# Nanobody substitutions against a Streptomyces zinc-finger protein

The target is a Streptomyces transcription factor zinc-finger domain-containing protein, possibly just one domain of it.

Target sequence: MAPVWPVCPCCEQMFVQVYRFKDGGEPFLLCTECEAFWWPDAVVGEGTALLLDDVVAERLGVADGRVWTGRTWSDVLEPQE

Starting nanobody, numbered sequentially along the chain: QVQLQESGGGLVQAGGSLRLSCAASGSTDRILWMGWYRQAPGKEREFVAGISNDGRTSYADSVKGRFTISRDNDTVYLQMNSLKPEDTAVYYCAAVHVSYSVTVTLRRYWGQGTQVTVSS

Predicted starting complex, target first:
Amino acid sequence: MAPVWPVCPCCEQMFVQVYRFKDGGEPFLLCTECEAFWWPDAVVGEGTALLLDDVVAERLGVADGRVWTGRTWSDVLEPQE
Amino acid sequence: QVQLQESGGGLVQAGGSLRLSCAASGSTDRILWMGWYRQAPGKEREFVAGISNDGRTSYADSVKGRFTISRDNDTVYLQMNSLKPEDTAVYYCAAVHVSYSVTVTLRRYWGQGTQVTVSS
Repeated sequence: MAPVWPVCPCCEQMFVQVYRFKDGGEPFLLCTECEAFWWPDAVVGEGTALLLDDVVAERLGVADGRVWTGRTWSDVLEPQE
Repeated sequence: QVQLQESGGGLVQAGGSLRLSCAASGSTDRILWMGWYRQAPGKEREFVAGISNDGRTSYADSVKGRFTISRDNDTVYLQMNSLKPEDTAVYYCAAVHVSYSVTVTLRRYWGQGTQVTVSS
């Protein structure tokens, strides 16, 4: 039986998928439409979502507005599959 | 459904080395990532090192060049060299496991911790 991906509770436009950091960090859950982010153990919901840009900014040690300056999503993260 | 068992902690003089081990058992074929965290008294648990299921590694800045994480099947190791008193902490093994049963779920499993004490 194929896995059932949850619909993103934040935007209802995309499924929540498993992603990982390319630098060898932990996998996480991500909606690629609205960029809602959940660490492992989080209950997937509107009130528990983080923003991808905030997480990446902290990980890279850069200001939030600088996260995608000179880099793209594919430089930092990829689907777990 | 994943159990983690740490070993290798102890007391060591500054400048010395220790090697921690973490053996995973249970549903290990769904482990996507394993790593080490540490917690000193009165501080929050902090990331130390991690290794993905395809062998990529990451390290906290405070341990880069001194610590090396490696993996052999379902066991991960943390080689800790040039130890400093600031490295004193309980070290916890962690594993991130994916389940696809009802929906996709990521869960982080923890070991019970192993004490590392670095004396000056």

All structures and effects on binding described here are computed predictions, not measurements.

## 1. L106N

In the starting design, our current lead, CDR3 residue L106 lies against target P27, F28, L29 and P40 and forms a backbone hydrogen bond with target D41. Asparagine is expected to hurt badly. It keeps that bond but loses P27 and F28, probably because a small polar amide covers this nonpolar patch poorly.

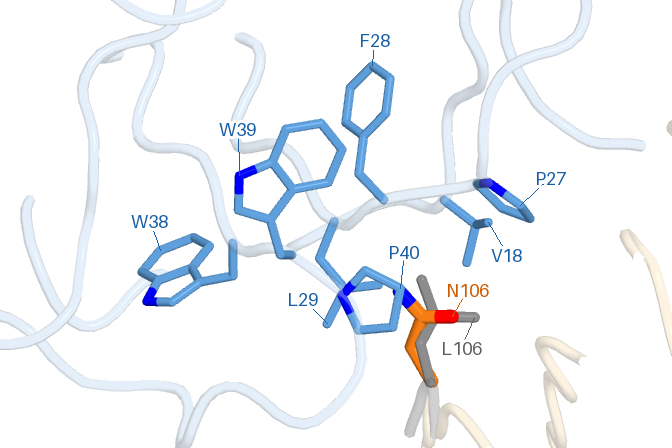
L106N beside target P27, F28, L29 and P40, with the old side chain gray, the new one orange and target residues blue. Throughout, dashed lines are the polar contacts of just the one model drawn; the text counts only contacts that most of the models share.

## 2. G50E

G50, in CDR2, only grazes target G24. Predicted binding is about the same with glutamate, so the lead stands. E50 rests on target G24 and G25 and hydrogen-bonds to the G25 backbone. Losses elsewhere, including the salt bridge from binder D54 to target R20, may cancel the gain.

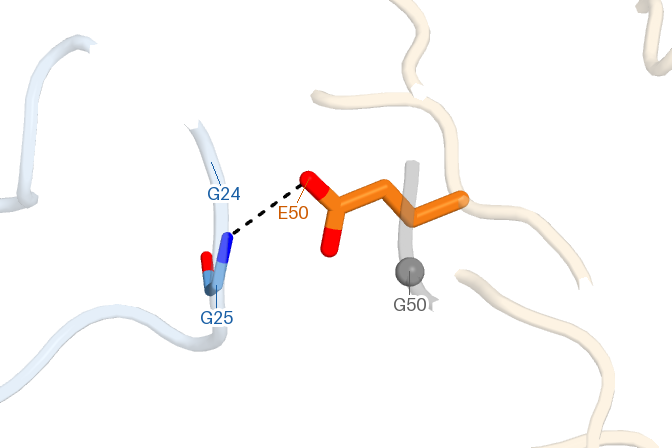
G50E with target G24 and G25.

## 3. V102I

CDR3 residue V102 makes only faint contact with target V4. Isoleucine is expected to make little difference and is not kept. The longer side chain still only brushes V4, so its extra carbon seems to find no use.

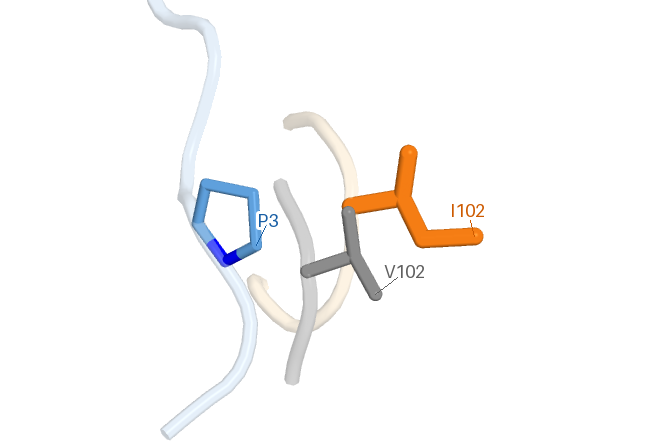
V102I with target P3.

## 4. L106Y

Tyrosine replaces the leucine that covers target P27, F28, L29 and P40. This substitution is expected to hurt severely. The mutant has no reliably modelled binding position, so contacts cannot tell us why.

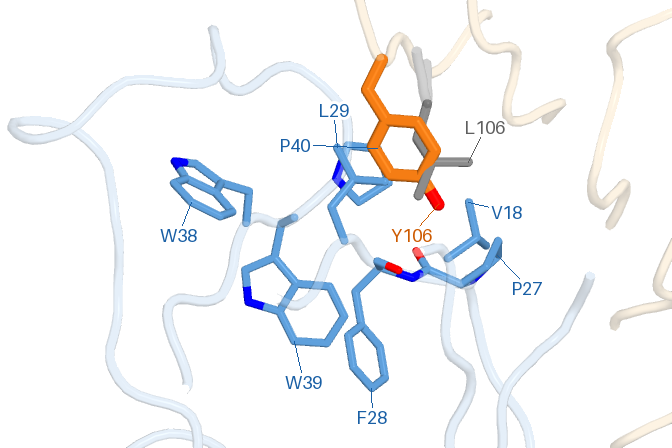
L106Y with target P27, F28, L29 and P40.

## 5. G50W

Binder G50, just within reach of target G24, becomes tryptophan. The mutant is expected to hurt binding and is dropped. W50 leans on target G25, while binder S58 shifts its hydrogen bond from the backbone of target G24 to that of D23. A space that tolerates flexible glutamate may be awkward for a large, rigid ring.

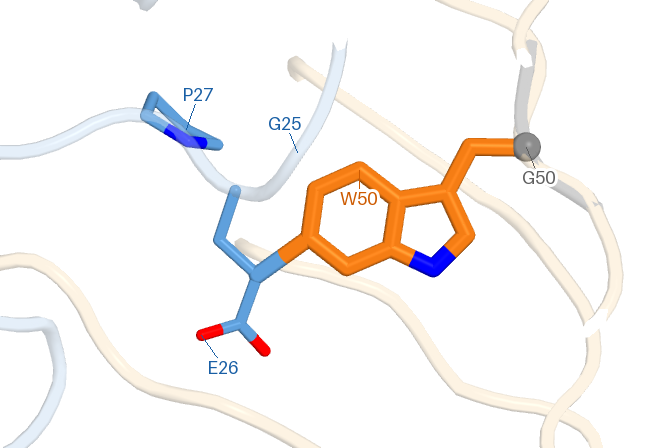
G50W with target G25, E26 and P27, the old binder overlaid on the new pose.

## 6. L32K

In CDR1, L32 sits against target P27 and Q80. Lysine here is expected to hurt. K32 retains Q80 but leaves P27, suggesting that the proline ring prefers a nonpolar partner. New backbone hydrogen bonds from binder V102 and V104 to target V4 do not rescue the mutant.

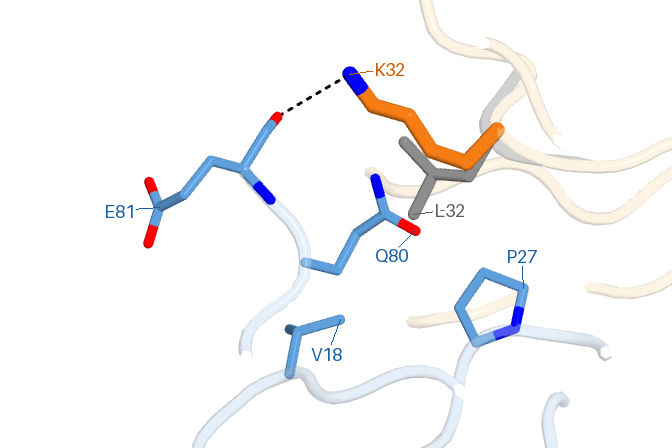
L32K with target P27, Q80 and E81.

## 7. T103D

T103, in CDR3, hydrogen-bonds to the backbone of target V4. No real change in binding is expected from aspartate, and threonine stays. D103 loses the bond and only skims target V4 and P6, which implies that the bond contributes little.

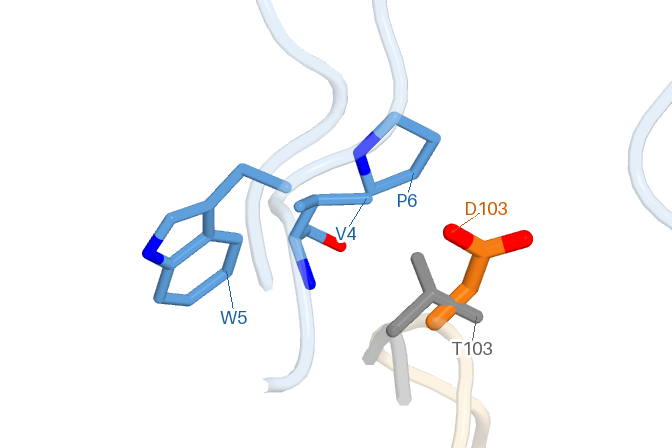
T103D with target V4, W5 and P6.

## 8. L106E

This mutant puts glutamate where binder L106 meets the target's P27–L29 stretch and P40. It is expected to hurt greatly. E106 retains only a glancing contact with P40, and the backbone bonds from binder positions 106 and 108 to target D41 disappear. A negative charge probably suits neither the nonpolar patch nor the acidic D41 beside it.

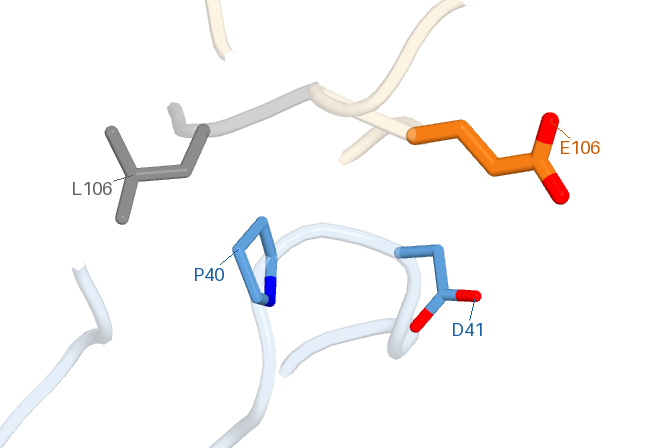
L106E with target P40 and D41, the old binder overlaid on the new pose.

## 9. S58I

S58, in CDR2, touches target G24 and hydrogen-bonds to its backbone. Isoleucine is expected to help, and this mutant becomes the current lead. I58 gives up the bond but spreads across target D23, G24 and G25. Glycines leave the backbone exposed, and covering it with a larger nonpolar side chain appears to be worth more than serine's bond.

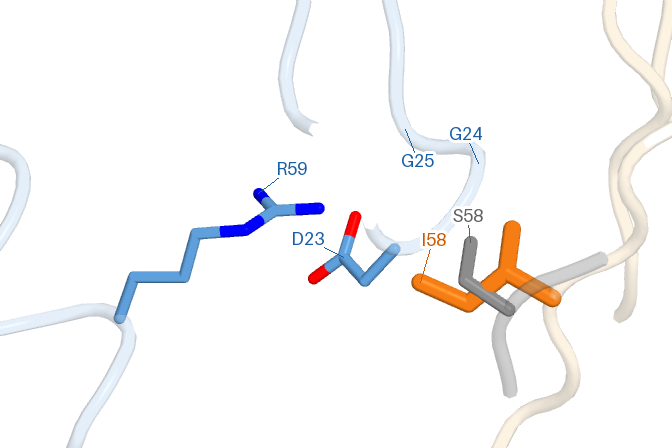
S58I with target D23, G24, G25 and R59.

## 10. L106Q

On the S58I lead, glutamine replaces L106, the partner of target P27, F28, L29 and P40. The substitution is expected to hurt heavily. Q106 hydrogen-bonds to the backbone of target W38 but loses P27 and the backbone bond to D41. The new bond apparently cannot repay the cost of placing an amide on a nonpolar surface.

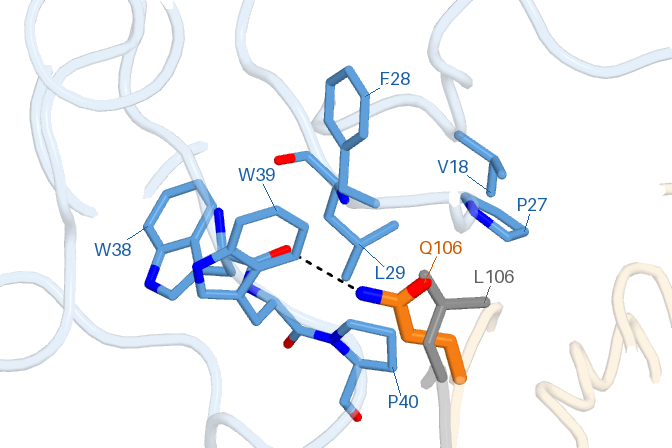
L106Q with target P27, F28, L29, W38 and P40.

## 11. Y100A

In the current lead's model, CDR3 residue Y100 only brushes target V4 and V18. Trimming it to alanine is expected to be roughly neutral, and the lead is unchanged. A100 has no consistent contact with the target, so the ring seems dispensable.

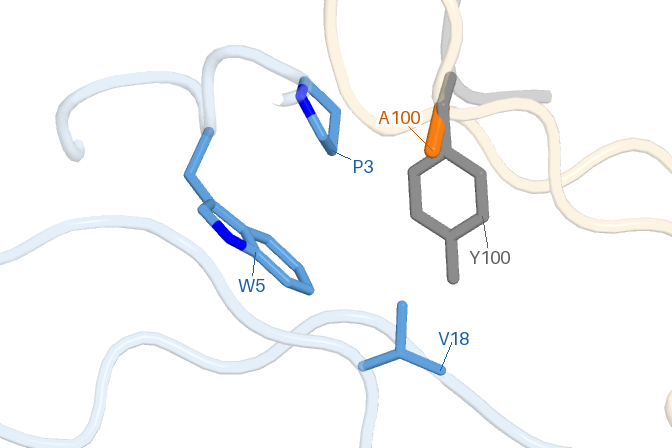
Y100A with target P3, W5 and V18.

## 12. L106Y

Tyrosine again displaces leucine from target P27, F28, L29 and P40, now with I58 in the binder. It is expected to hurt by a wide margin. Y106 reaches target V18, F28, L29 and P40 and hydrogen-bonds to the backbone of P27 and F28, but the bond to D41 is gone. Plentiful contacts need not mean a good fit, and this site seems to prefer leucine's size and shape.

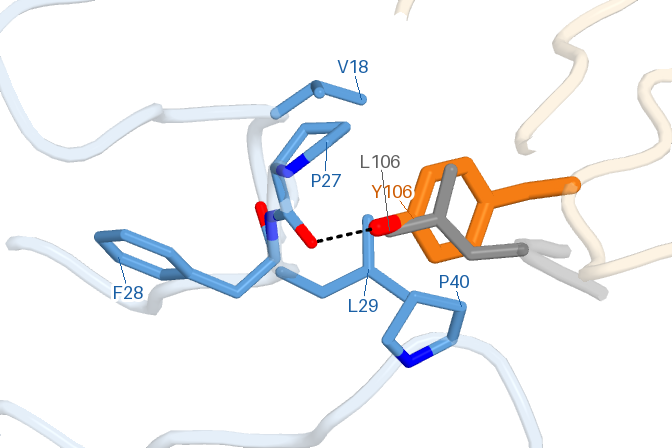
L106Y with target V18, P27, F28, L29 and P40.

## 13. V102G

Glycine removes the side chain of binder V102, which hardly meets target V4. The substitution is expected to help, and it joins S58I in the current lead. G102 forms a backbone-to-backbone hydrogen bond with V4. Since isoleucine brings no gain here, the benefit plausibly comes from a more flexible loop settling against the target's N-terminal segment.

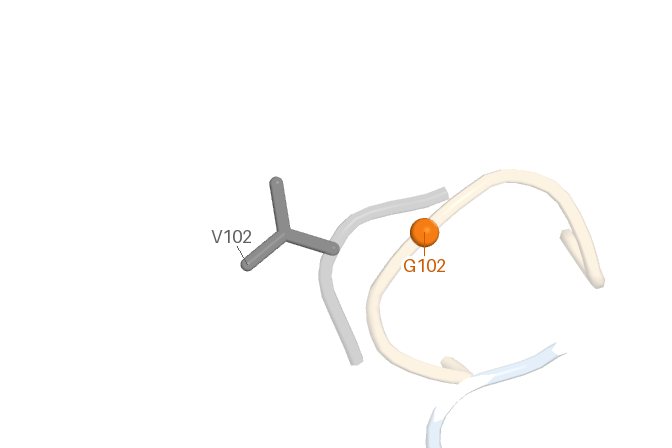
V102G, with no target residue close enough to be drawn.

## 14. W33Q

W33, in CDR1, lies along target G25, E26 and P27 and hydrogen-bonds to the G24 backbone. Glutamine is expected to hurt a great deal. No dependable arrangement of the complex emerges, so the cause is uncertain, but glutamine probably cannot replace the broad face that tryptophan presents to this loop.

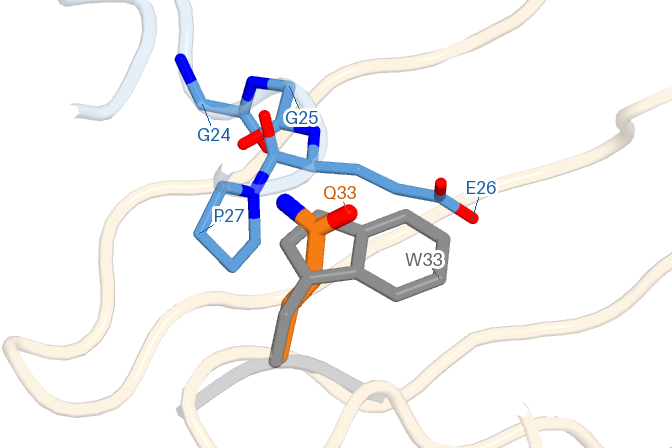
W33Q with target G24, G25, E26 and P27, the mutant overlaid on the earlier design's pose.

## 15. T103V

Binder T103 now rests on target P6. Valine, similar in shape but without the hydroxyl, is expected to leave binding much as it is and is not adopted. V103 contacts target V4 instead. With aspartate also tolerated earlier, this position appears undemanding.

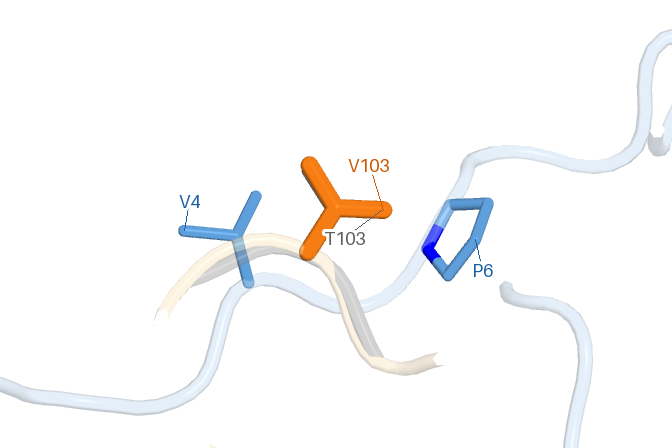
T103V with target V4 and P6.

## 16. R108H

CDR3 residue R108 forms a salt bridge with target E26, lies against P40 and bonds to D41 through its backbone. Histidine is expected to hurt sharply. H108 keeps P40 and D41, even adding a hydrogen bond to D41, but the salt bridge is lost. The binder shifts, and its Y37, N53 and R56 lose hydrogen bonds to target E26, R20 and K22, respectively. Arginine's reach and charge probably hold the nanobody in position.

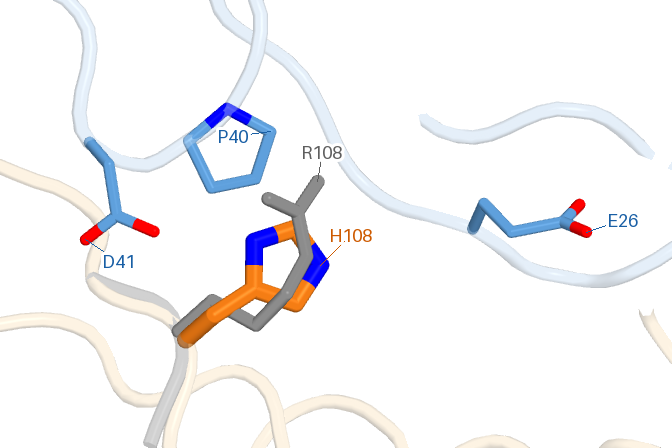
R108H with target E26, P40 and D41.

## What this target wants from a binder

The best design carries S58I and V102G and is predicted to bind far better than the start, with a confidently modelled interface.

Final sequence: QVQLQESGGGLVQAGGSLRLSCAASGSTDRILWMGWYRQAPGKEREFVAGISNDGRTIYADSVKGRFTISRDNDTVYLQMNSLKPEDTAVYYCAAVHVSYSGTVTLRRYWGQGTQVTVSS

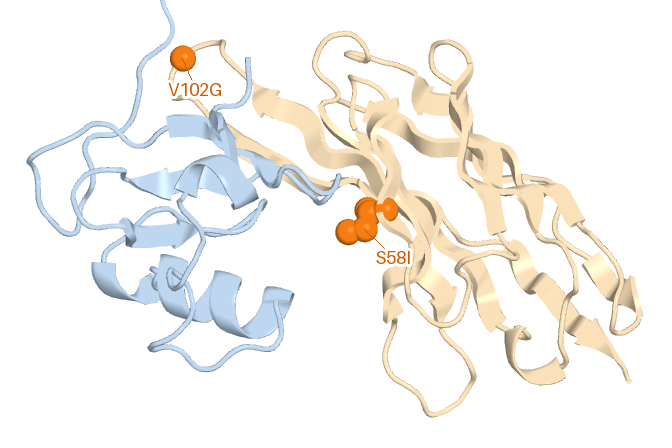
The whole final complex, with the target pale blue, the binder pale orange and the side chains that differ from the start as orange spheres.

The predictions favor three anchors on the binder: leucine at 106 on the nonpolar patch of target P27, F28, L29 and P40, tryptophan at 33 along target G24–P27, and arginine at 108 paired with target E26. They also prefer nonpolar L32 beside target P27.

Around this core, the predicted gains come from isoleucine at binder position 58, covering target D23–G25, and glycine at 102, whose backbone pairs with target V4. Binder positions 100 and 103 tolerate the substitutions tried. Binder Y37 bonds to target E26, and N53, D54 and R56 engage target R20, K22 and E78, but their importance is untested.

The predictions argue against polar, charged or bulky aromatic residues at binder position 106, tryptophan at 50, lysine at 32, and shortening W33 or R108. They favor side chains that match the local surface over those that merely add a hydrogen bond.